# Side-chain swaps in a minibinder against a phage tail tube protein

A tryptophan near the C-terminus of this phage tail tube protein was the landmark of the binding site, forming an aromatic patch with neighboring tyrosines beside an open strand edge. All structures and outcomes here were computed rather than measured, so read every effect on binding as a prediction.

Target sequence: MAIDHNGTPLINGILHSWASIQVAIQGVPLTGITSIEYEDKQEISNKYGAGRYPVGRGVGRITPTAKLTLYLDEVNLLQAKSKTGRLQDLGMFDVLVGYLHPTTGLITYDKVRNCHFSDNARKVKEGDTDIQVELELIPSHIEWGIKA

Starting binder, 64 residues: SKEFLIEIKIRRGKEKVVPYIYRVRTSEGVRFDFYLYDEDTGELLASESYPEEEVIEDFKKAMQ

In silico complex, binder last:
């Protein structure tokens, strides 16, 4: 049985400490993930003519955002894979997230598509035993409920 | 006996949920306990427990 650096069992090379997140960068599974956050926002605005009341509504762009939190050791490994030492140069990857669906009682999945790291800035979160780094991702869009 | 806690935050319009997932060793084997909380109120919206093998198999299908 293979074990990662945090004592978490590995199955088929996939980290199961969360049972819910899969990320592969340049074809290599990313381990050491402690958190993922993602969100869609759609701008909705009123359209005005000459009057004081709107004449309609504009539905704007969908703005997806995401944040990935990793152990520092994992960030260092990722930087070593980059020819420039910059996370932004690692290319695009998807994030698959599984969680309990509130109404079906089944595991549902979302996919955060075509992510890049946005910068090399590190926001350090001190955990009990490990240093964690919060990294901003720039996704193209979020596929909600890809398994219903 | 709970080994892992991961923080997931999901926001889709007005829906703000926080899934929590634990890997639990029991006398009958290893299970994954799934919890889903409302981010704003802290209310538990749903919970379920699955054998480890079912979770792993389900996840593999989703990756295809």
């Amino acid at each position: 049985m293979a074990i990662d650096h945090n004592g978490t069992p590995l199955i088929n090379g996939i980290l199961h400490s969360w049972a819910s997140i899969q990320v592969a960068i340049q074809g290599v599974p990313l381990t050491g993930i402690t958190s993922i956050e993602y969100e869609d926002k759609q701008e909705i605005s009123n359209k005005y003519g000459a009057g004081r009341y709107p004449v309609g509504r504009g539905v704007g762009r969908i703005t997806p955002t995401a944040k990935l939190t990793l152990y520092l050791d994992e960030v260092n490994l990722l930087q070593a894979k980059s020819k420039t030492g910059r996370l932004q140069d690692l290319g695009m990857f998807d994030v698959l997230v599984g969680y309990l669906h509130p109404t079906t009682g089944l595991i549902t999945y979302d996919k955060v598509r075509n992510c890049h790291f946005s910068d090399n800035a590190r926001k350090v979160k001190e955990g009990d035993t490990d240093i964690q780094v919060e990294l901003e991702l720039i996704p193209s869009h979020i596929e909600w409920g890809i398994k219903a | 006996s709970k080994e892992f806690l991961i923080e997931i935050k999901i926001r889709r319009g007005k829906e703000k949920v926080v899934p929590y997932i634990y890997r639990v060793r029991t006398s009958e084997g290893v299970r994954f306990d799934f919890y889903l909380y409302d981010e704003d109120t802290g209310e538990l919206l749903a919970s379920e427990s699955y054998p480890e093998e079912e979770v792993i198999e389900d996840f593999k299908k989703a990756m295809q």

The binder had four strands and a helix. Its first strand paired with the target's edge around S35 to D40 and reached the tryptophan, W144. Its third and fourth strands covered target Y99, L100, P102 and I107, while its helix lay over target A19 to Q22 and Y109. Each candidate was built on the best design up to that point, which I call the template, and compared with it.

## Candidate 1: E7K and I8F

Scoring E7K with I8F suggested poorer binding to the target. In the first strand, binder E7 had made backbone hydrogen bonds with target S35 and I36, while I8 rested against target I36 and V97. K7 only grazed target T34, and F8 met A19 and I33 instead. The salt bridge from binder R11 to target E37 also disappeared. The larger ring may have disturbed the strand pairing, though neither swap was tested alone. Both were dropped.

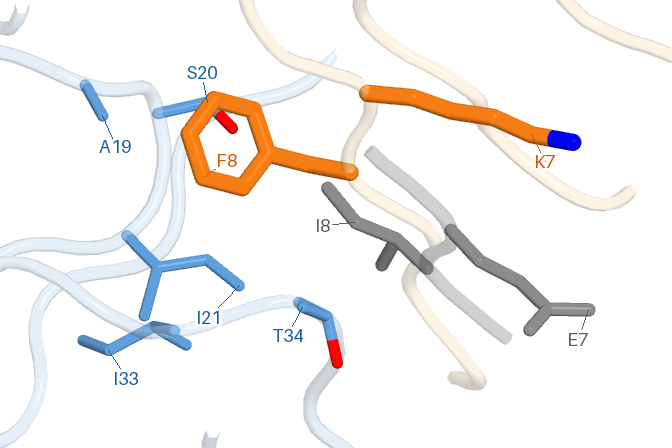
I8F and E7K near target A19, I21, I33 and T34, with the old binder overlaid on the new pose, old side chains in gray, new ones in orange and target residues in blue. The close-ups each come from a single predicted structure, whose polar contacts are dashed; the text goes by what most predictions agree on, which may be fewer bonds.

## Candidate 2: R11K, E48A, I56A and D58L

Under these swaps, the interface was predicted to weaken. Binder K11 kept a positive charge but lacked arginine's salt bridge to target E37, and its backbone partners moved from target Y38 and D40 to I36 and Y38, suggesting a slipped strand register. In the helix, L58 traded aspartate's polar bonds with target Y109 and K147 for contact with I107. Binder A48 still touched target L100, and position 56 had no steady partner before or after. The template stayed.

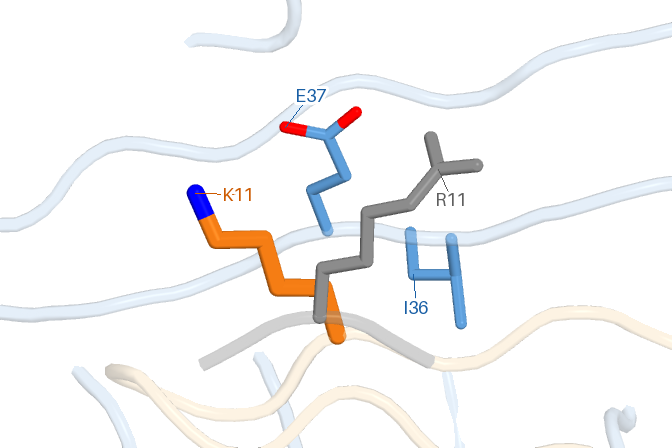
R11K beside target I36 and E37, with the old binder overlaid on the new pose.

## Candidate 3: F4I and R11S

The short version for F4I with R11S: likely much worse binding. In the first strand, F4 had touched target S17, and R11 had reached target E37 and E39. Serine is short and uncharged, so it could not replace that salt bridge. The candidate had no reliable placement, however, leaving the cause uncertain, and it was discarded.

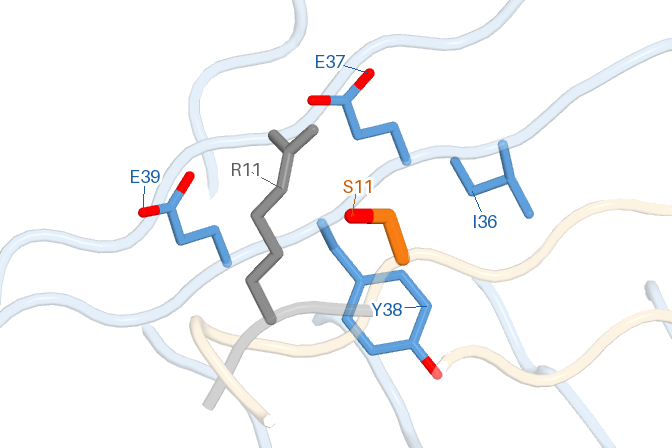
R11S overlaid on the earlier pose, near target I36, E37, Y38 and E39.

## Candidate 4: Y50N and I56T

In the prediction, the Y50N and I56T variant engaged the target far less strongly than the template did. Fourth-strand Y50 had covered target I107 and hydrogen-bonded to the G105 backbone, while helix residue I56 had no steady partner. Two smaller polar residues may have removed useful hydrophobic surface or loosened the fold, but no trustworthy complex emerged to check. Neither was kept.

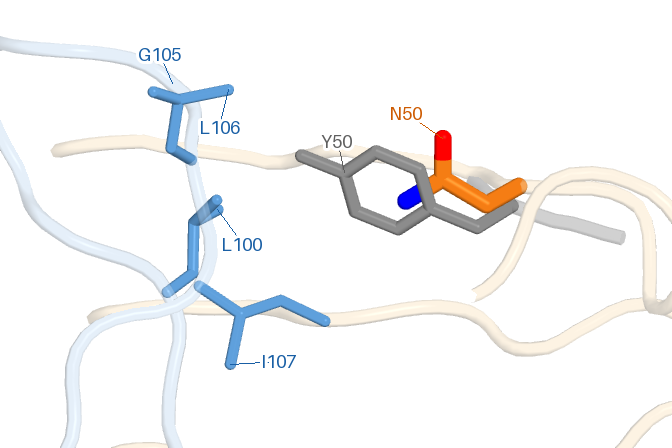
Y50N overlaid on the earlier pose, near target L100, G105 and I107.

## Candidate 5: R12W and R23E

Scoring R12W with R23E suggested much poorer binding. Binder R12, in the first strand, had leaned on target W144, and arginine's flat, charged end generally suits an aromatic ring. Second-strand R23 had no lasting target contact, so its charge reversal may have acted indirectly, if at all. The new placement was too uncertain to interpret, and the template stood.

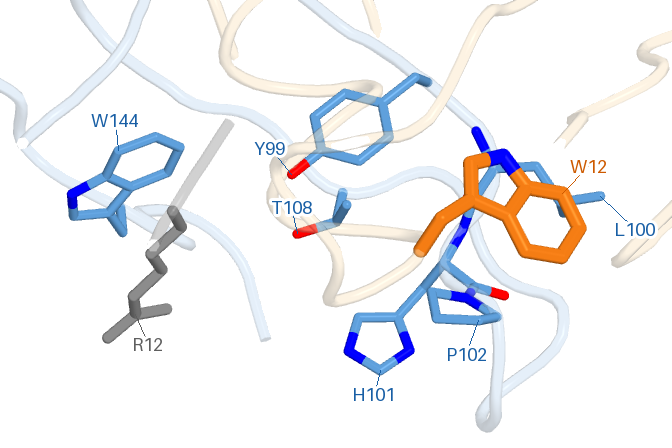
R12W overlaid on the earlier pose, near target Y99, H101, P102 and W144.

## Candidate 6: K9F and I10F

Under K9F and I10F, the interface was expected to become much weaker. Binder K9 had paired its backbone with target I36 and Y38 while lying beside acidic E37, and I10 had nestled among target Y38, Y99 and W144. Lost charge complementarity or crowding of the aromatic patch could explain the result, though the variant could not be placed with confidence. Both swaps were dropped.

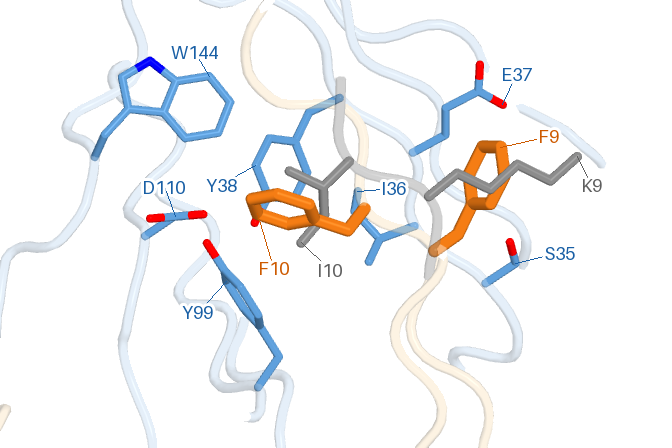
K9F and I10F overlaid on the earlier pose, near target E37, Y38, Y99 and W144.

## Candidate 7: D58S

The short version for D58S: likely far worse binding. On the helix, serine preserved hydrogen bonding and contact with target Y109 but gave up the salt bridge to K147. Binder R12 gained bonds to target Y99 and D110. The lost charge pair may have mattered in this template, but the contacts did not readily explain so large a drop. The starting design remained the template.

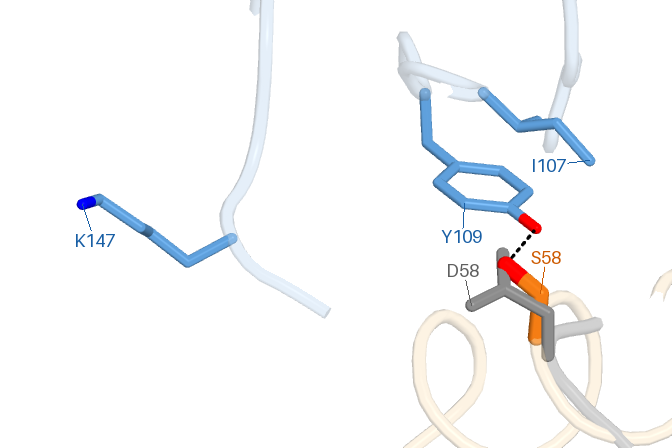
D58S beside target I107, Y109 and K147.

## Candidate 8: Y50F

The Y50F variant was predicted to engage the target more strongly than the template did. Removing the hydroxyl cost this fourth-strand residue its hydrogen bond to the target's G105 backbone, but the ring now touched target L100 as well as I107. A fully nonpolar ring probably fitted those aliphatic side chains well enough to outweigh the lost bond. Y50F entered the template.

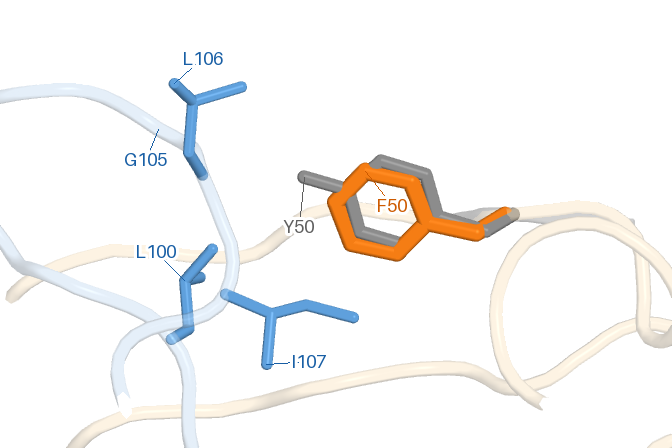
Y50F beside target L100, G105, L106 and I107.

## Candidate 9: F34L and A46R

Scoring F34L with A46R suggested poorer binding. On the third strand, L34 held on to target L100 and I107 but no longer reached Y99. On the fourth, R46 added hydrogen bonds to the backbone of target P102 and T103. Meanwhile the binder moved, and its I8 left target I36 and V97. The added loop bonds apparently did not repay the disturbed hydrophobic packing, and neither swap was kept.

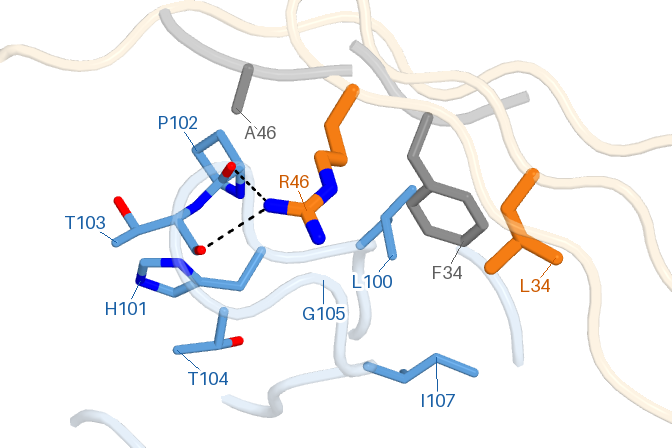
A46R and F34L near target L100, P102, T103 and I107.

## Candidate 10: F50M and A62M

Under F50M and A62M, the modelled interface became much weaker. Binder M50 lost target L100 and only brushed I107. On the helix, M62 added target L96, I146 and K147 to alanine's contacts, but the binder settled differently, again pulling I8 from target I36 and V97. Either the missing ring or the extra bulk under the helix could have been responsible. The template was unchanged.

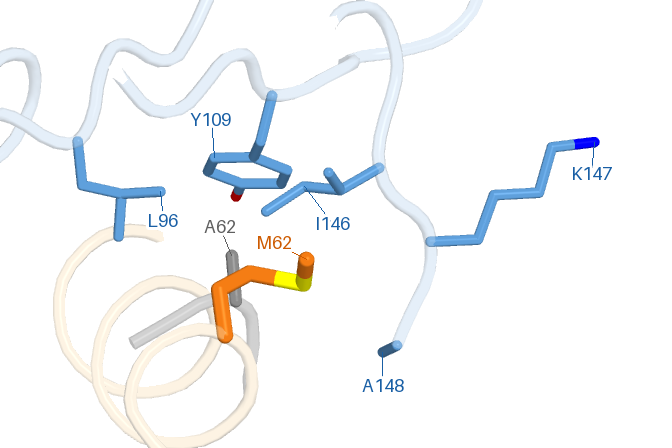
A62M among target L96, Y109, I146, K147 and A148.

## Candidate 11: I10F and L36H

The short version for I10F with L36H: likely much worse binding. Binder I10 had fitted against target Y38, Y99 and W144, and third-strand L36 had offered a nonpolar surface to target P102. No dependable complex emerged, and the pair was dropped. This second setback with I10F hinted at limited room in the aromatic patch, although another swap accompanied it both times.

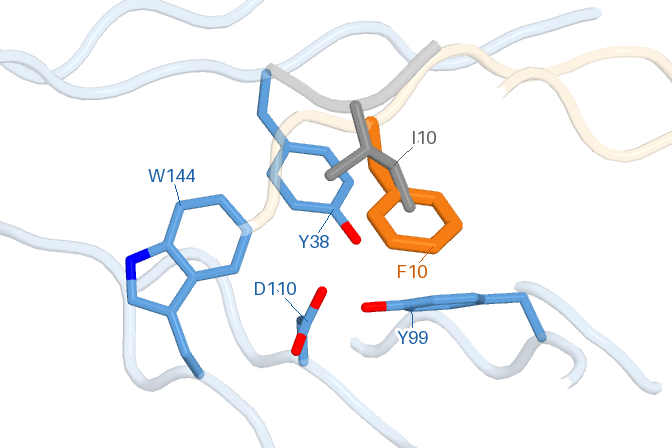
I10F overlaid on the earlier pose, near target Y38, Y99, D110 and W144.

## Candidate 12: D58S and F59L

The D58S and F59L variant was computed to engage the target more strongly than the template did. Both helix positions kept their hydrogen bonds to target Y109. The smaller L59 retained target Q22 and Y109 but released A19, S20, I21 and L96. Binder M63 loosened from target Q22 and L96, while I8 gained target I21.

D58S alone had fared badly, but that was before Y50F, when aspartate still had a salt bridge to target K147. This template had no such bridge to lose. Leucine may also have let the helix sit more comfortably, though it was not tested alone. Both swaps were carried forward.

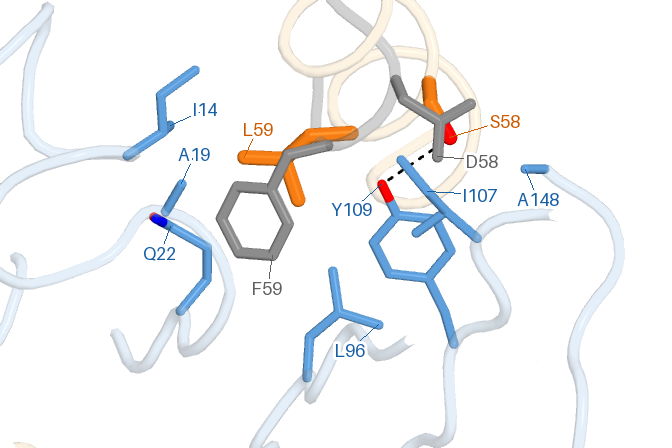
F59L and D58S near target A19, Q22, L96, I107 and Y109.

## Candidate 13: F32H and E48K

Scoring F32H with E48K suggested poorer binding. Third-strand F32 had covered target A19, whereas the more polar histidine only skimmed H16. Fourth-strand K48 stayed against target L100 and added a hydrogen bond to the G105 backbone, but the binder changed position. Losing the nonpolar contact was one plausible cause, although the pair could not separate the two effects. The template stayed.

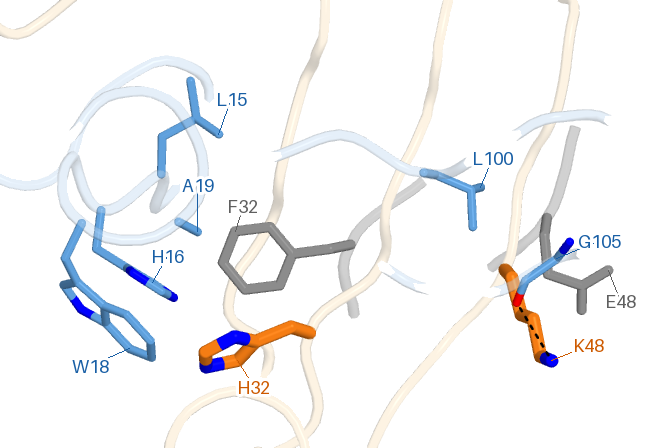
E48K and F32H near target H16, A19, L100 and G105.

## Candidate 14: I6V, R12L, S47A and A62Q

Under these swaps, the interface was predicted to weaken sharply. Binder I6 had touched target S17 and I21, R12 had met W144, and A62 had sat against Y109, while binder S47 hardly reached target L100. Shorter first-strand side chains or a larger polar group under the helix might have hurt, but without a credible placement the cause stayed open. None was kept.

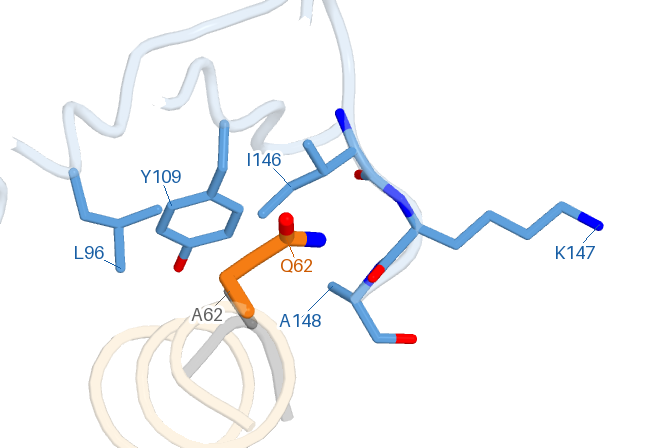
A62Q overlaid on the earlier pose, near target L96, Y109 and A148.

## Candidate 15: E48K

The short version for E48K alone: likely worse binding. Lysine again touched target L100 and bonded to the G105 backbone, and again the binder moved. Binder E7 lost its backbone pairing with target T34 and I36, and K9 took over T34. In this template, the local gain seemed to come at the cost of strand register, and the candidate was set aside.

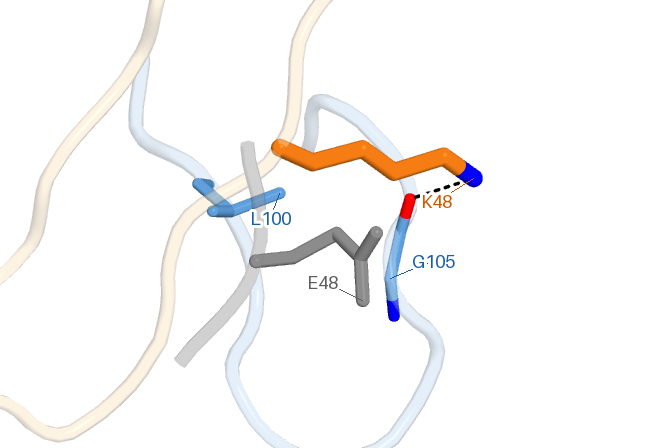
E48K beside target L100 and G105.

## Candidate 16: F4N, F32M, L36I and S47I

This variant was predicted to engage the target far less strongly than the template did. Binder F4, F32 and L36 had touched target S17, A19 and P102 respectively, with S47 at the fringe of target L100. Removing two aromatic rings may have eroded the interface or the fold, but the new contacts could not be read reliably. The template stood.

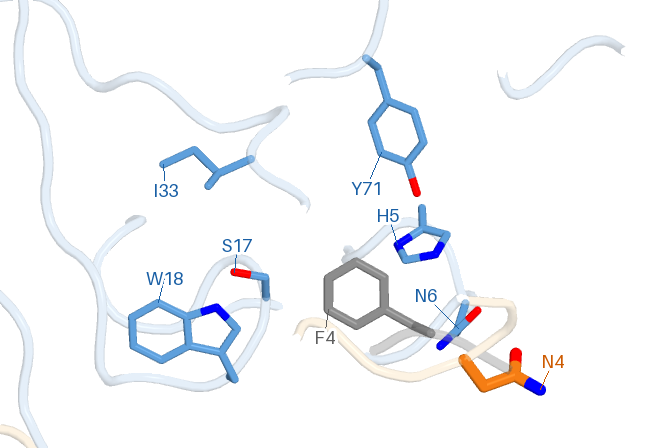
F4N overlaid on the earlier pose, near target S17, W18, I33 and Y71.

## Candidate 17: E3K, E7K, A62Q and M63Y

Scoring these swaps suggested much poorer binding. Binder E3 had no steady partner, while E7 had paired with target T34 and I36. On the helix, A62 had met target Y109, and M63 had lightly touched Q22 and L96. The candidate found no convincing position and was dropped. E7K and A62Q had each appeared in an earlier losing combination, which made them suspects without isolating either.

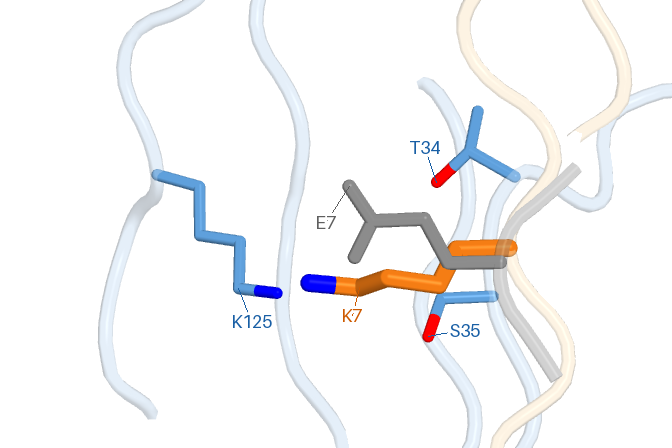
E7K near target T34, S35 and K125.

## Candidate 18: F32H

Under F32H alone, the computed interface became much weaker. Histidine left target A19 and made only glancing contact with L10. The binder moved, losing backbone bonds from its E7 to target I36 and from K9 to target Y38, although R12 gained a salt bridge to target D110. Phenylalanine's nonpolar ring probably helped hold the sheet in position, and it stayed in the template.

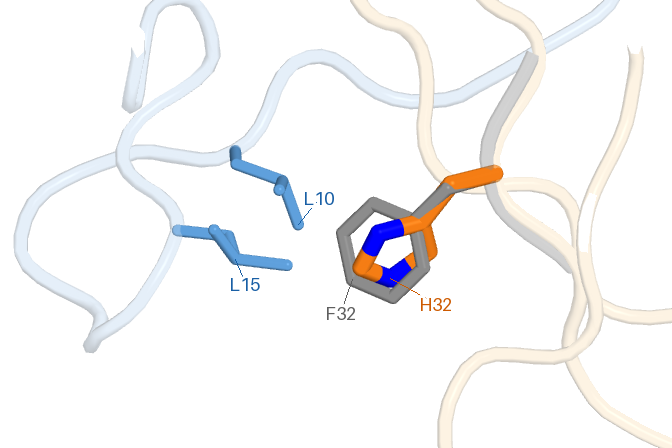
F32H near target L10 and L15, with the old binder overlaid on the new pose.

## Candidate 19: K2R, P19A, E48K and K61R

The short version for this combination: likely better binding. Binder K48 touched target L100 and bonded to the G105 backbone, this time with the first strand's pairing intact. Second-strand P19A reduced contact with target Y99, R61 kept lysine's contact with target A148, and position 2 remained without a steady partner. Elsewhere, binder E7 gained a hydrogen bond to target S35, V55 reached target A19 and M63 regained target Q22, while I8 lost target I21.

Since E48K alone had fared worse, the accompanying swaps evidently mattered. Removing a proline from a strand may have let the sheet accommodate the lysine's bond, but no candidate isolated that effect. All four swaps were kept.

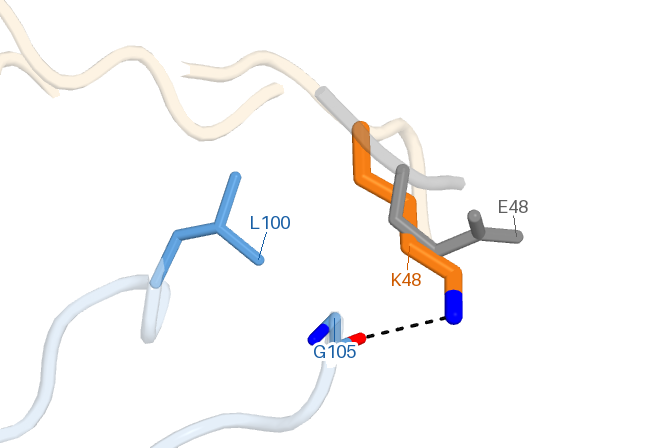
E48K with target L100 and G105.

## The resulting design

Candidate 19 was the best overall: SREFLIEIKIRRGKEKVVAYIYRVRTSEGVRFDFYLYDEDTGELLASKSFPEEEVIESLKRAMQ

It carried K2R, P19A, E48K, Y50F, D58S, F59L and K61R. It was predicted to bind far better than the starting design, and its interface was modelled with confidence.

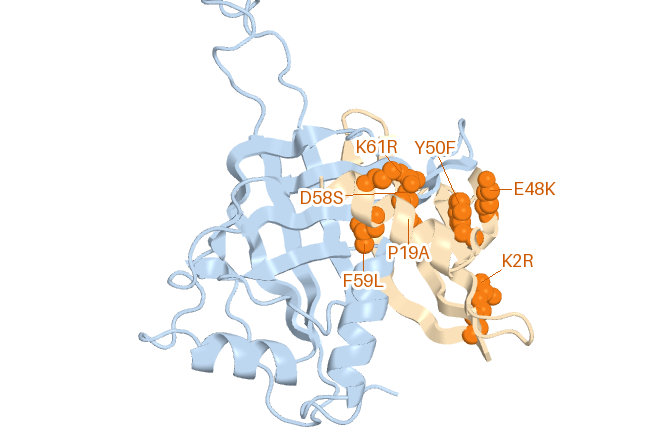
The whole final complex, with the target in pale blue, the binder in pale orange and side chains that differ from the start as orange spheres.

## What this target wants from a binder

The predictions favored a first strand paired in register, with binder positions 7, 9 and 11 making backbone bonds along target T34 to D40. Between them, branched aliphatic I8 and I10 met the target's I36 and V97 and its aromatic patch. Binder K9 and R11 supplied positive charge beside target E37, and R12 lay against target W144.

Across the sheet, they favored phenylalanine at binder position 32 against target A19 and at 50 against target L100 and I107, both supported by single swaps. Binder F34 and L36 completed that nonpolar face, on less direct evidence. Around target Y109, the preferred helix had a small hydrogen-bonding serine at 58 together with leucine at 59 and alanine at 62.

The predictions disfavored histidine at binder position 32, along with combinations that put phenylalanine at 8 or 10, replaced arginine at 11 or 12, removed the ring at 50 or enlarged 62. D58S and E48K were favored only in particular combinations, so neither should be assumed to transfer alone. Above all, the results argued against gaining local contacts at the expense of the strand pairing.